# Interface mutations in a minibinder against a bacterial hemerythrin-like protein

The target was a bacterial hemerythrin-like domain-containing protein: MPLIEWDENFSVNIDRIDREHRKLIGLINQLHEAMLEQKAQKAMTAIVTEMVDYAQTHFATEELYMEEFRYPDLDLHRVEHQKFIEKTDELRKRVSQGEFVLSLEVMRFLRDWLKGHILGTDKKYAPFLNENGIT

The starting minibinder was: DKLKEEFKKLSAKVVEADEFSEEIYKEFKEILEKYGVSEKKGLEVIFKVYMTDNEEEYEKYFSELLQ

Nothing was measured experimentally; all structures and effects on binding were computational predictions.

## The helix 3 face and its surroundings

The first mutant, F20R+F47W, replaced two binder phenylalanines. F20, in a loop, had touched target L102 and L104, while F47, on helix 3, had lain against target H32, M35, L36, L102, L104 and M107. Predicted affinity turned out far lower than for the starting design, which remained the template. No reliable binding mode emerged, and either the charge beside leucines or the larger ring could have been responsible.

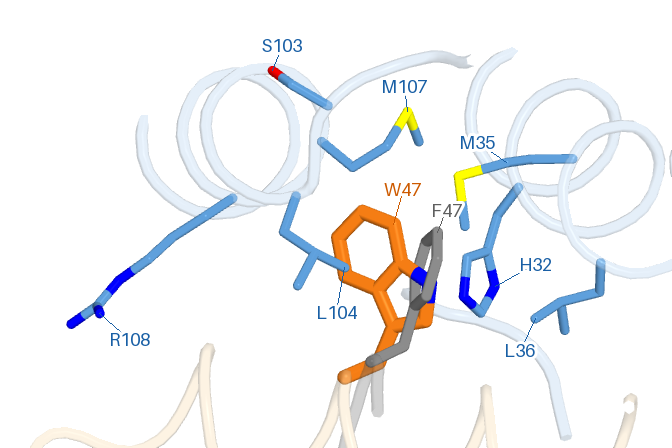
F47W among target H32, M35, L36, L104 and M107, with the old side chain gray, the new one orange and target residues blue. Each close-up shows one of several predicted models, with close polar atoms joined by dashes; the text follows the consensus of the predictions, so the two can differ.

L43K altered a helix 3 leucine that had rested on target L36 and Q38. In the model, the mutation seemed to hurt binding severely. The binder could not be placed with confidence, perhaps because lysine brought a charge into a largely nonpolar contact.

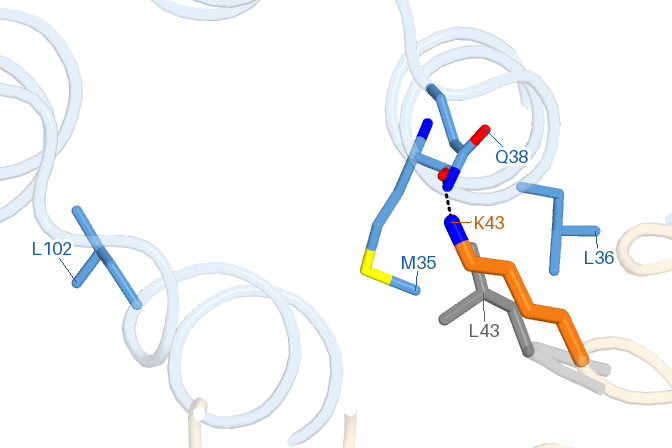
L43K beside target M35, L36, Q38 and L102.

L3I+K40R changed a helix 1 leucine without persistent target contact and a helix 3 lysine salt-bridged to target E33 and E37. The predicted interface was likely better than the template's, and both mutations were carried forward. R40 kept both bridges and also leaned on target L36, although binder F47 lost target L102. Since I3 made no lasting contact, arginine's longer reach was the more plausible cause, but it was not tested alone.

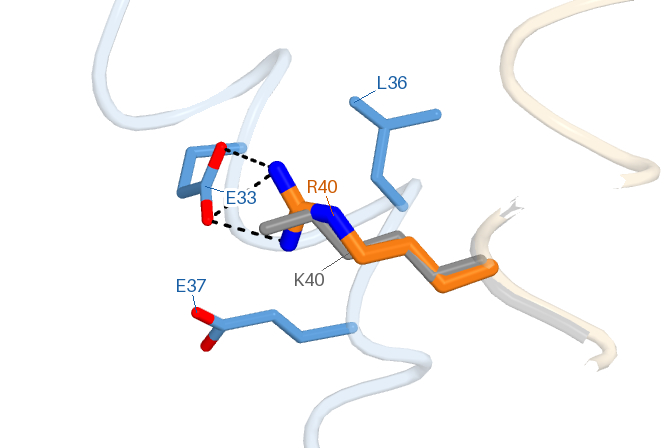
K40R beside target E33, L36 and E37.

E44W replaced a helix 3 glutamate that had lain against target L36. Computed affinity fell far below that of the new template. No dependable complex was obtained, suggesting that the indole was too bulky here, even next to a leucine.

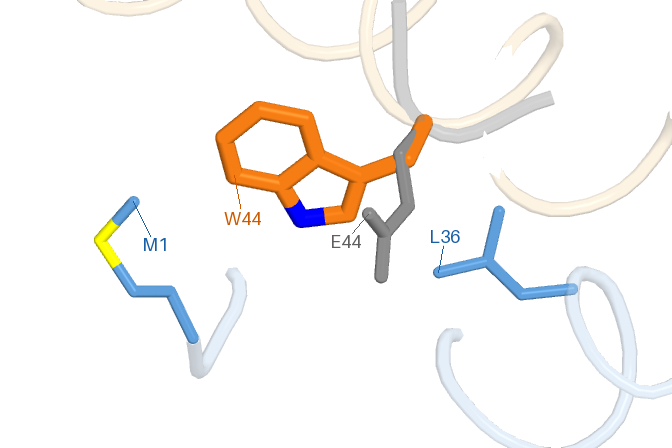
E44W near target M1 and L36.

F47D put aspartate in place of the ring contacting target H32, M35, L36, L104 and M107. The change appeared very harmful to predicted binding. The binder's position became uncertain, consistent with lost packing and the cost of burying a carboxylate among nonpolar side chains.

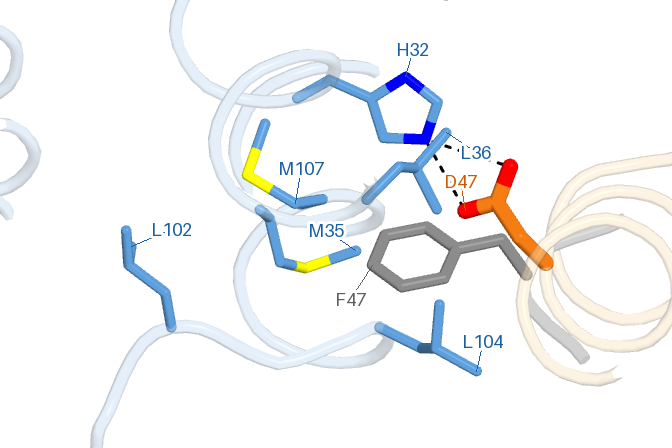
F47D among target H32, M35, L36, L102, L104 and M107.

F47I exchanged the same ring for a branched aliphatic side chain. The modelled interface was likely worse than the template's. I47 reached only target L104. Binder E22 lost target F100 and binder Y25 lost target F100 and L102, although binder E39 gained a hydrogen bond to target Q38. Hydrophobicity alone apparently could not replace the ring's shape.

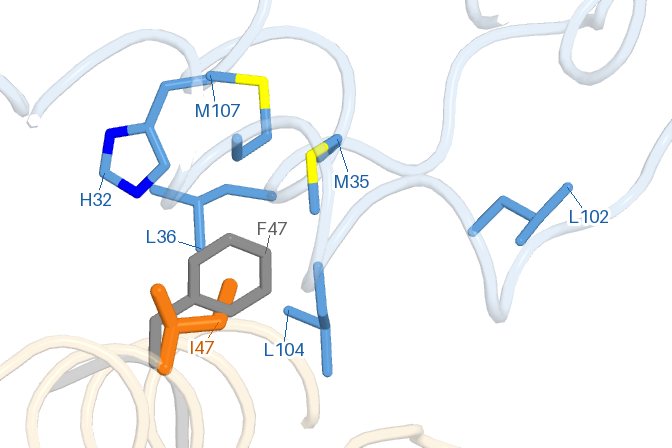
F47I among target H32, M35, L36, L102, L104 and M107.

R40F removed the arginine that had paired with target E33 and E37 and touched target L36. Predicted affinity proved much lower. No trustworthy arrangement was found, presumably because phenylalanine offered the two carboxylates neither charge nor hydrogen bonds.

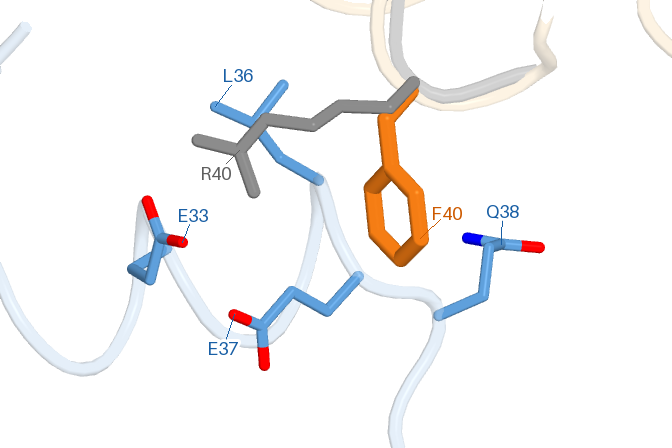
R40F, superimposed on the template's pose, beside target E33, L36, E37 and Q38.

L43F enlarged the leucine that, in this template, had contacted target L36, Q38 and L102. It seemed to hurt modelled binding. F43 retained only target Q38, and binder E22 and Y25 again lost target F100, with Y25 also leaving target L102. The rigid ring may have shifted the binder enough to loosen these helix 2 contacts.

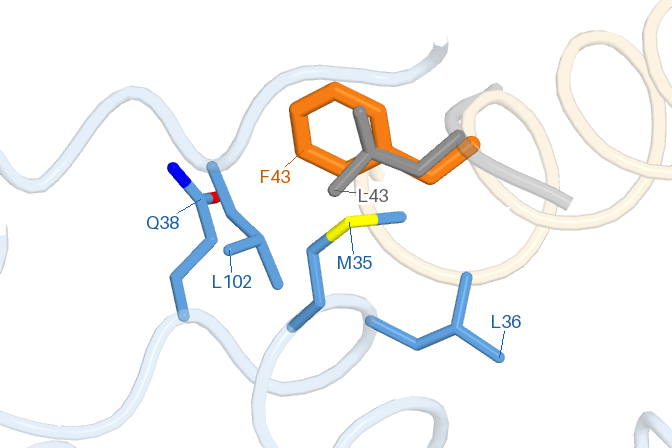
L43F beside target M35, L36, Q38 and L102.

## The loop after helix 1 and the periphery

D18G removed the side chain of a loop aspartate that had only grazed target E105. The predicted interface was likely far better, and this mutant became the template. G18 formed main-chain hydrogen bonds with the backbone of target L104 and E105, and binder F20 did likewise with target L102. Binder V14 and E19 gained packing on target L104 and S103, respectively, while F20 left target L104 and binder E39 and L43 left target Q38. Glycine's small size and flexibility probably let the backbones meet, and removing a negative charge near a glutamate may also have helped.

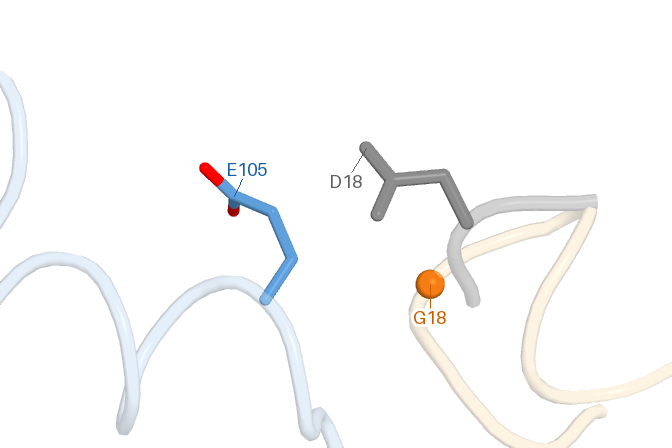
D18G beside target E105.

G18A added a methyl group to the residue now bonded to the backbone of target L104 and E105. Computed affinity came out far lower. The model settled on no convincing complex, suggesting that this close approach needed glycine's size or backbone angles. The contacts did not explain why aspartate had earlier allowed a defined complex when alanine did not.

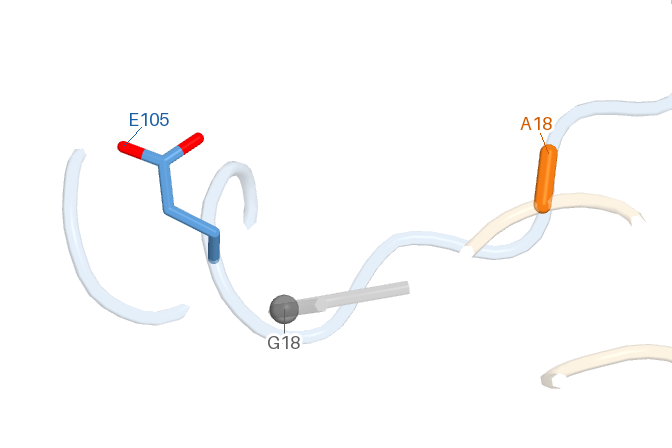
G18A, superimposed on the template's pose, beside target E105.

D1S+V15I+Y58Q altered the binder's N-terminus, helix 1 and helix 4, at positions without sustained target contact. The combination seemed to help predicted binding and became the template. The new residues made no regular contact either, but binder F47 gained target S103 and binder M51 gained target L3. The effect was presumably indirect and could not be assigned to any one mutation.

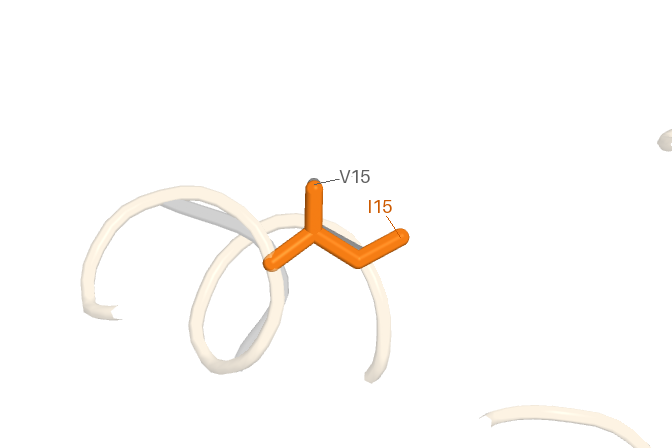
V15I, with no target residue near enough to be drawn.

## The aromatic contacts and their neighbours

Y25S+F47L replaced two rings. Y25, on helix 2, had touched target Q38, F100 and L102, and F47 had spanned target H32, M35, L36, L102, S103, L104 and M107. The computed interface was likely far worse than the template's. S25 made no stable contact, and L47 kept only target M35, L36 and L104. Binder V14 lost target L104, and binder E19 lost target S103 and a salt bridge to target R94. Both truncations may have contributed.

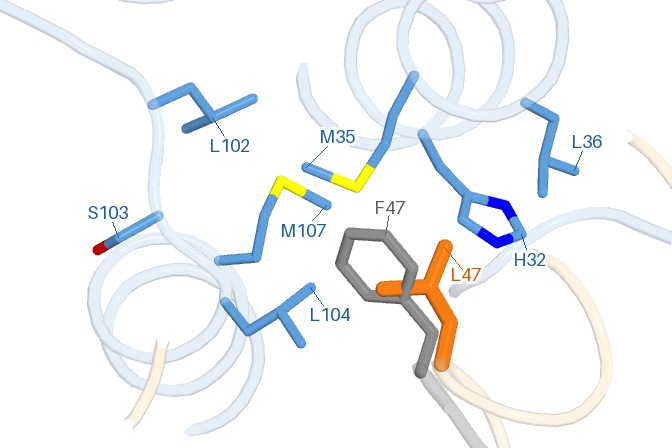
F47L among target H32, M35, L36, L102, S103, L104 and M107.

V14M+F47V changed the helix 1 valine resting on target L104, together with the same central phenylalanine. Predicted affinity dropped steeply. M14 still touched target L104, but V47 reached only target H32 and L104, and binder E19, E22 and Y25 all lost packing. New hydrogen bonds to target Q38 apparently did not compensate. By analogy with F47I, the missing ring was the likelier cause.

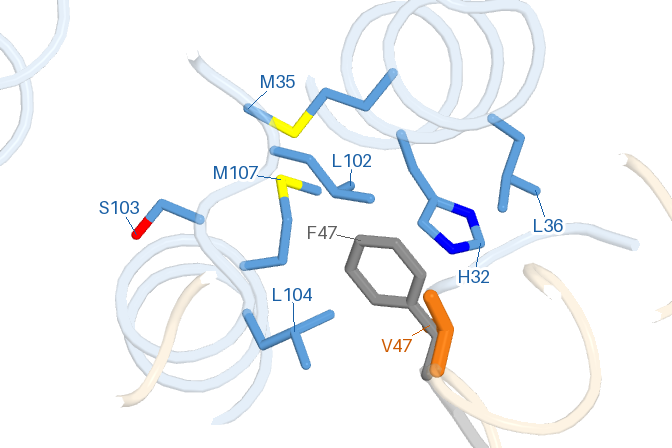
F47V among target H32, M35, L36, L102, S103, L104 and M107.

F47S+Y50E replaced that phenylalanine and its helix 3 neighbour Y50, which had lain against target L104, E105 and R108, with a backbone hydrogen bond to the arginine. The pair seemed to damage modelled binding badly. No well-defined complex remained, probably because polar side chains could not cover this largely hydrophobic surface. E50 may also have repelled target E105.

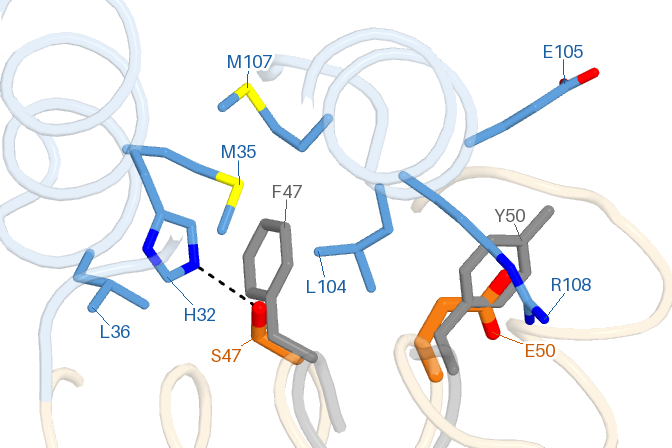
F47S+Y50E beside target H32, M35, L36, L104, E105, M107 and R108.

F20M+F47W+Y50V changed both of those rings and the loop phenylalanine that had held target L102 through packing and a backbone hydrogen bond. The predicted interface was likely much poorer than the template's. M20 moved to target Q38, W47 touched only target M35, L36 and L104, and V50 kept only target L104 and its backbone bond. Binder G18 lost its bond to target E105, and binder E19 exchanged target R94 for other partners. The loop appeared displaced, though no single mutation could be blamed.

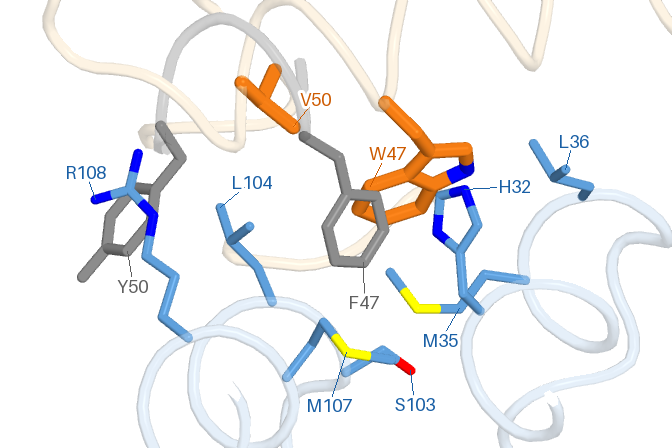
F47W+Y50V beside target H32, M35, L36, S103, L104, M107 and R108.

T52D altered a threonine in the loop after helix 3 that had only brushed target R108. Predicted affinity was essentially unchanged, and the template was retained. D52 formed no lasting contact, so its charge apparently gained nothing from the nearby arginine.

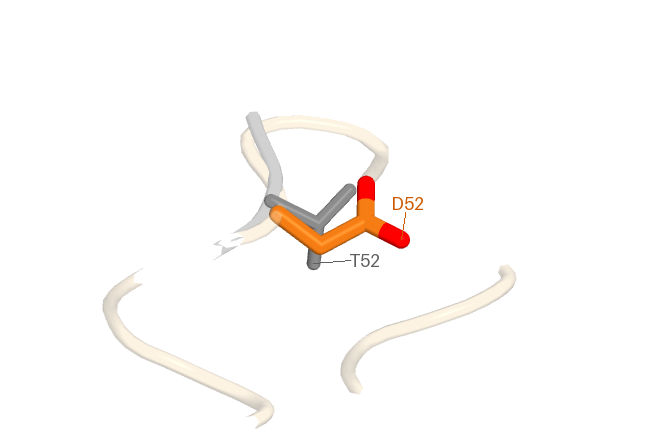
T52D, with no target residue near enough to be drawn.

Y50Q replaced only the tyrosine lying across target L104, E105 and R108. It seemed to hurt computed binding greatly. Q50 kept target L104 and the backbone hydrogen bond but no longer packed against target E105 or R108, and binder E22 lost target F100. The broad ring probably supplied a surface that glutamine could not.

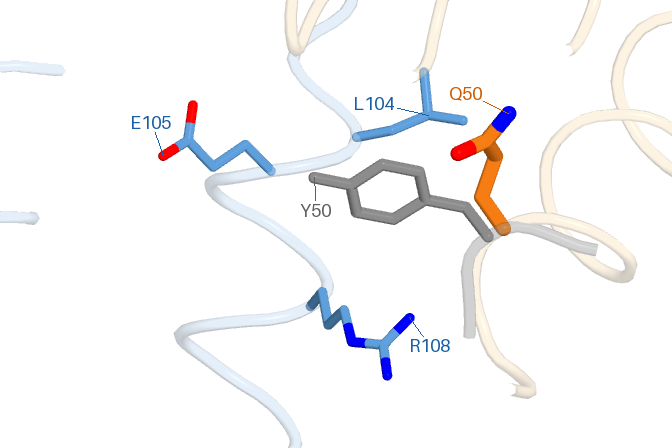
Y50Q beside target L104, E105 and R108.

F20L+L43Y changed the loop residue holding target L102 and the leucine touching target L36. The modelled interface was likely far worse than the template's. L20 preserved its position's contacts, while Y43 kept target L36, added target Q38 and L102, and hydrogen-bonded to the glutamine. However, binder Y25 lost target L102 and binder F47 lost target S103. As with L43F, a ring at position 43 may have disturbed its neighbours, although a cost from F20L could not be excluded.

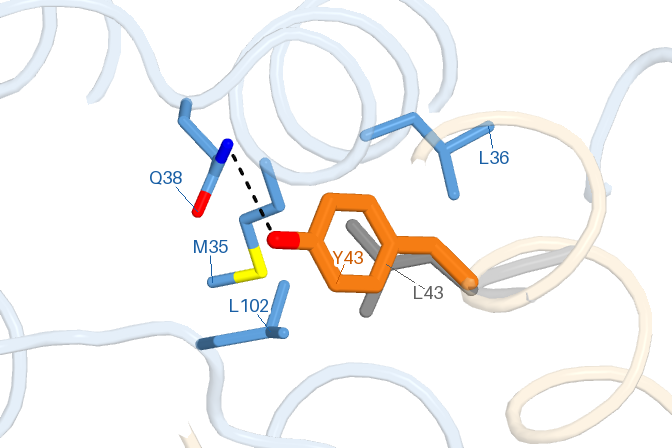
L43Y beside target M35, L36, Q38 and L102.

## The complete interface

The best design carried D1S+L3I+V15I+D18G+K40R+Y58Q. Its interface was modelled with confidence, and it was predicted to bind far better than the starting design.

Its sequence was: SKIKEEFKKLSAKVIEAGEFSEEIYKEFKEILEKYGVSERKGLEVIFKVYMTDNEEEQEKYFSELLQ

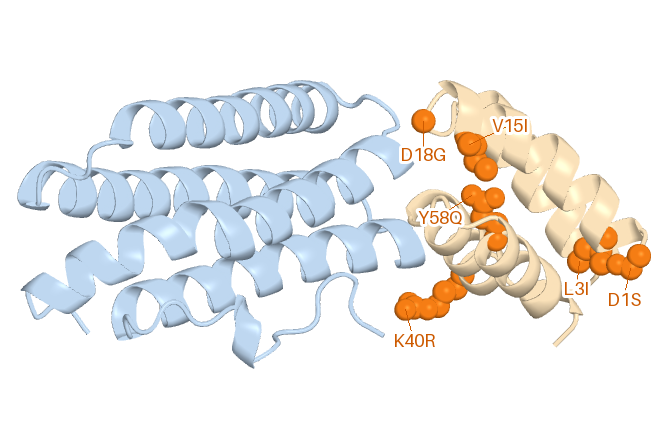
The final complex, with the target pale blue, the binder pale orange and side chains differing from the start as orange spheres.

The predictions favored a binder centred on F47, which covered the hydrophobic patch around target M35, L36, L104 and M107, with Y50 lying across target L104, E105 and R108. They also favored glycine at position 18 for backbone pairing with target L104 and E105, a positive side chain at position 40 facing target E33 and E37, and leucine at position 43. Binder F20 and Y25 both covered target L102, although neither was varied alone.

The predictions disfavored smaller or charged replacements for F47, glutamine at position 50, lysine at position 43, aromatic rings at positions 40, 43 and 44, and even a methyl group at position 18. Extra hydrogen bonds to target Q38 repeatedly failed to offset lost packing, so predicted binding was best served by preserving the fit of the central rings and the close approach of the loop.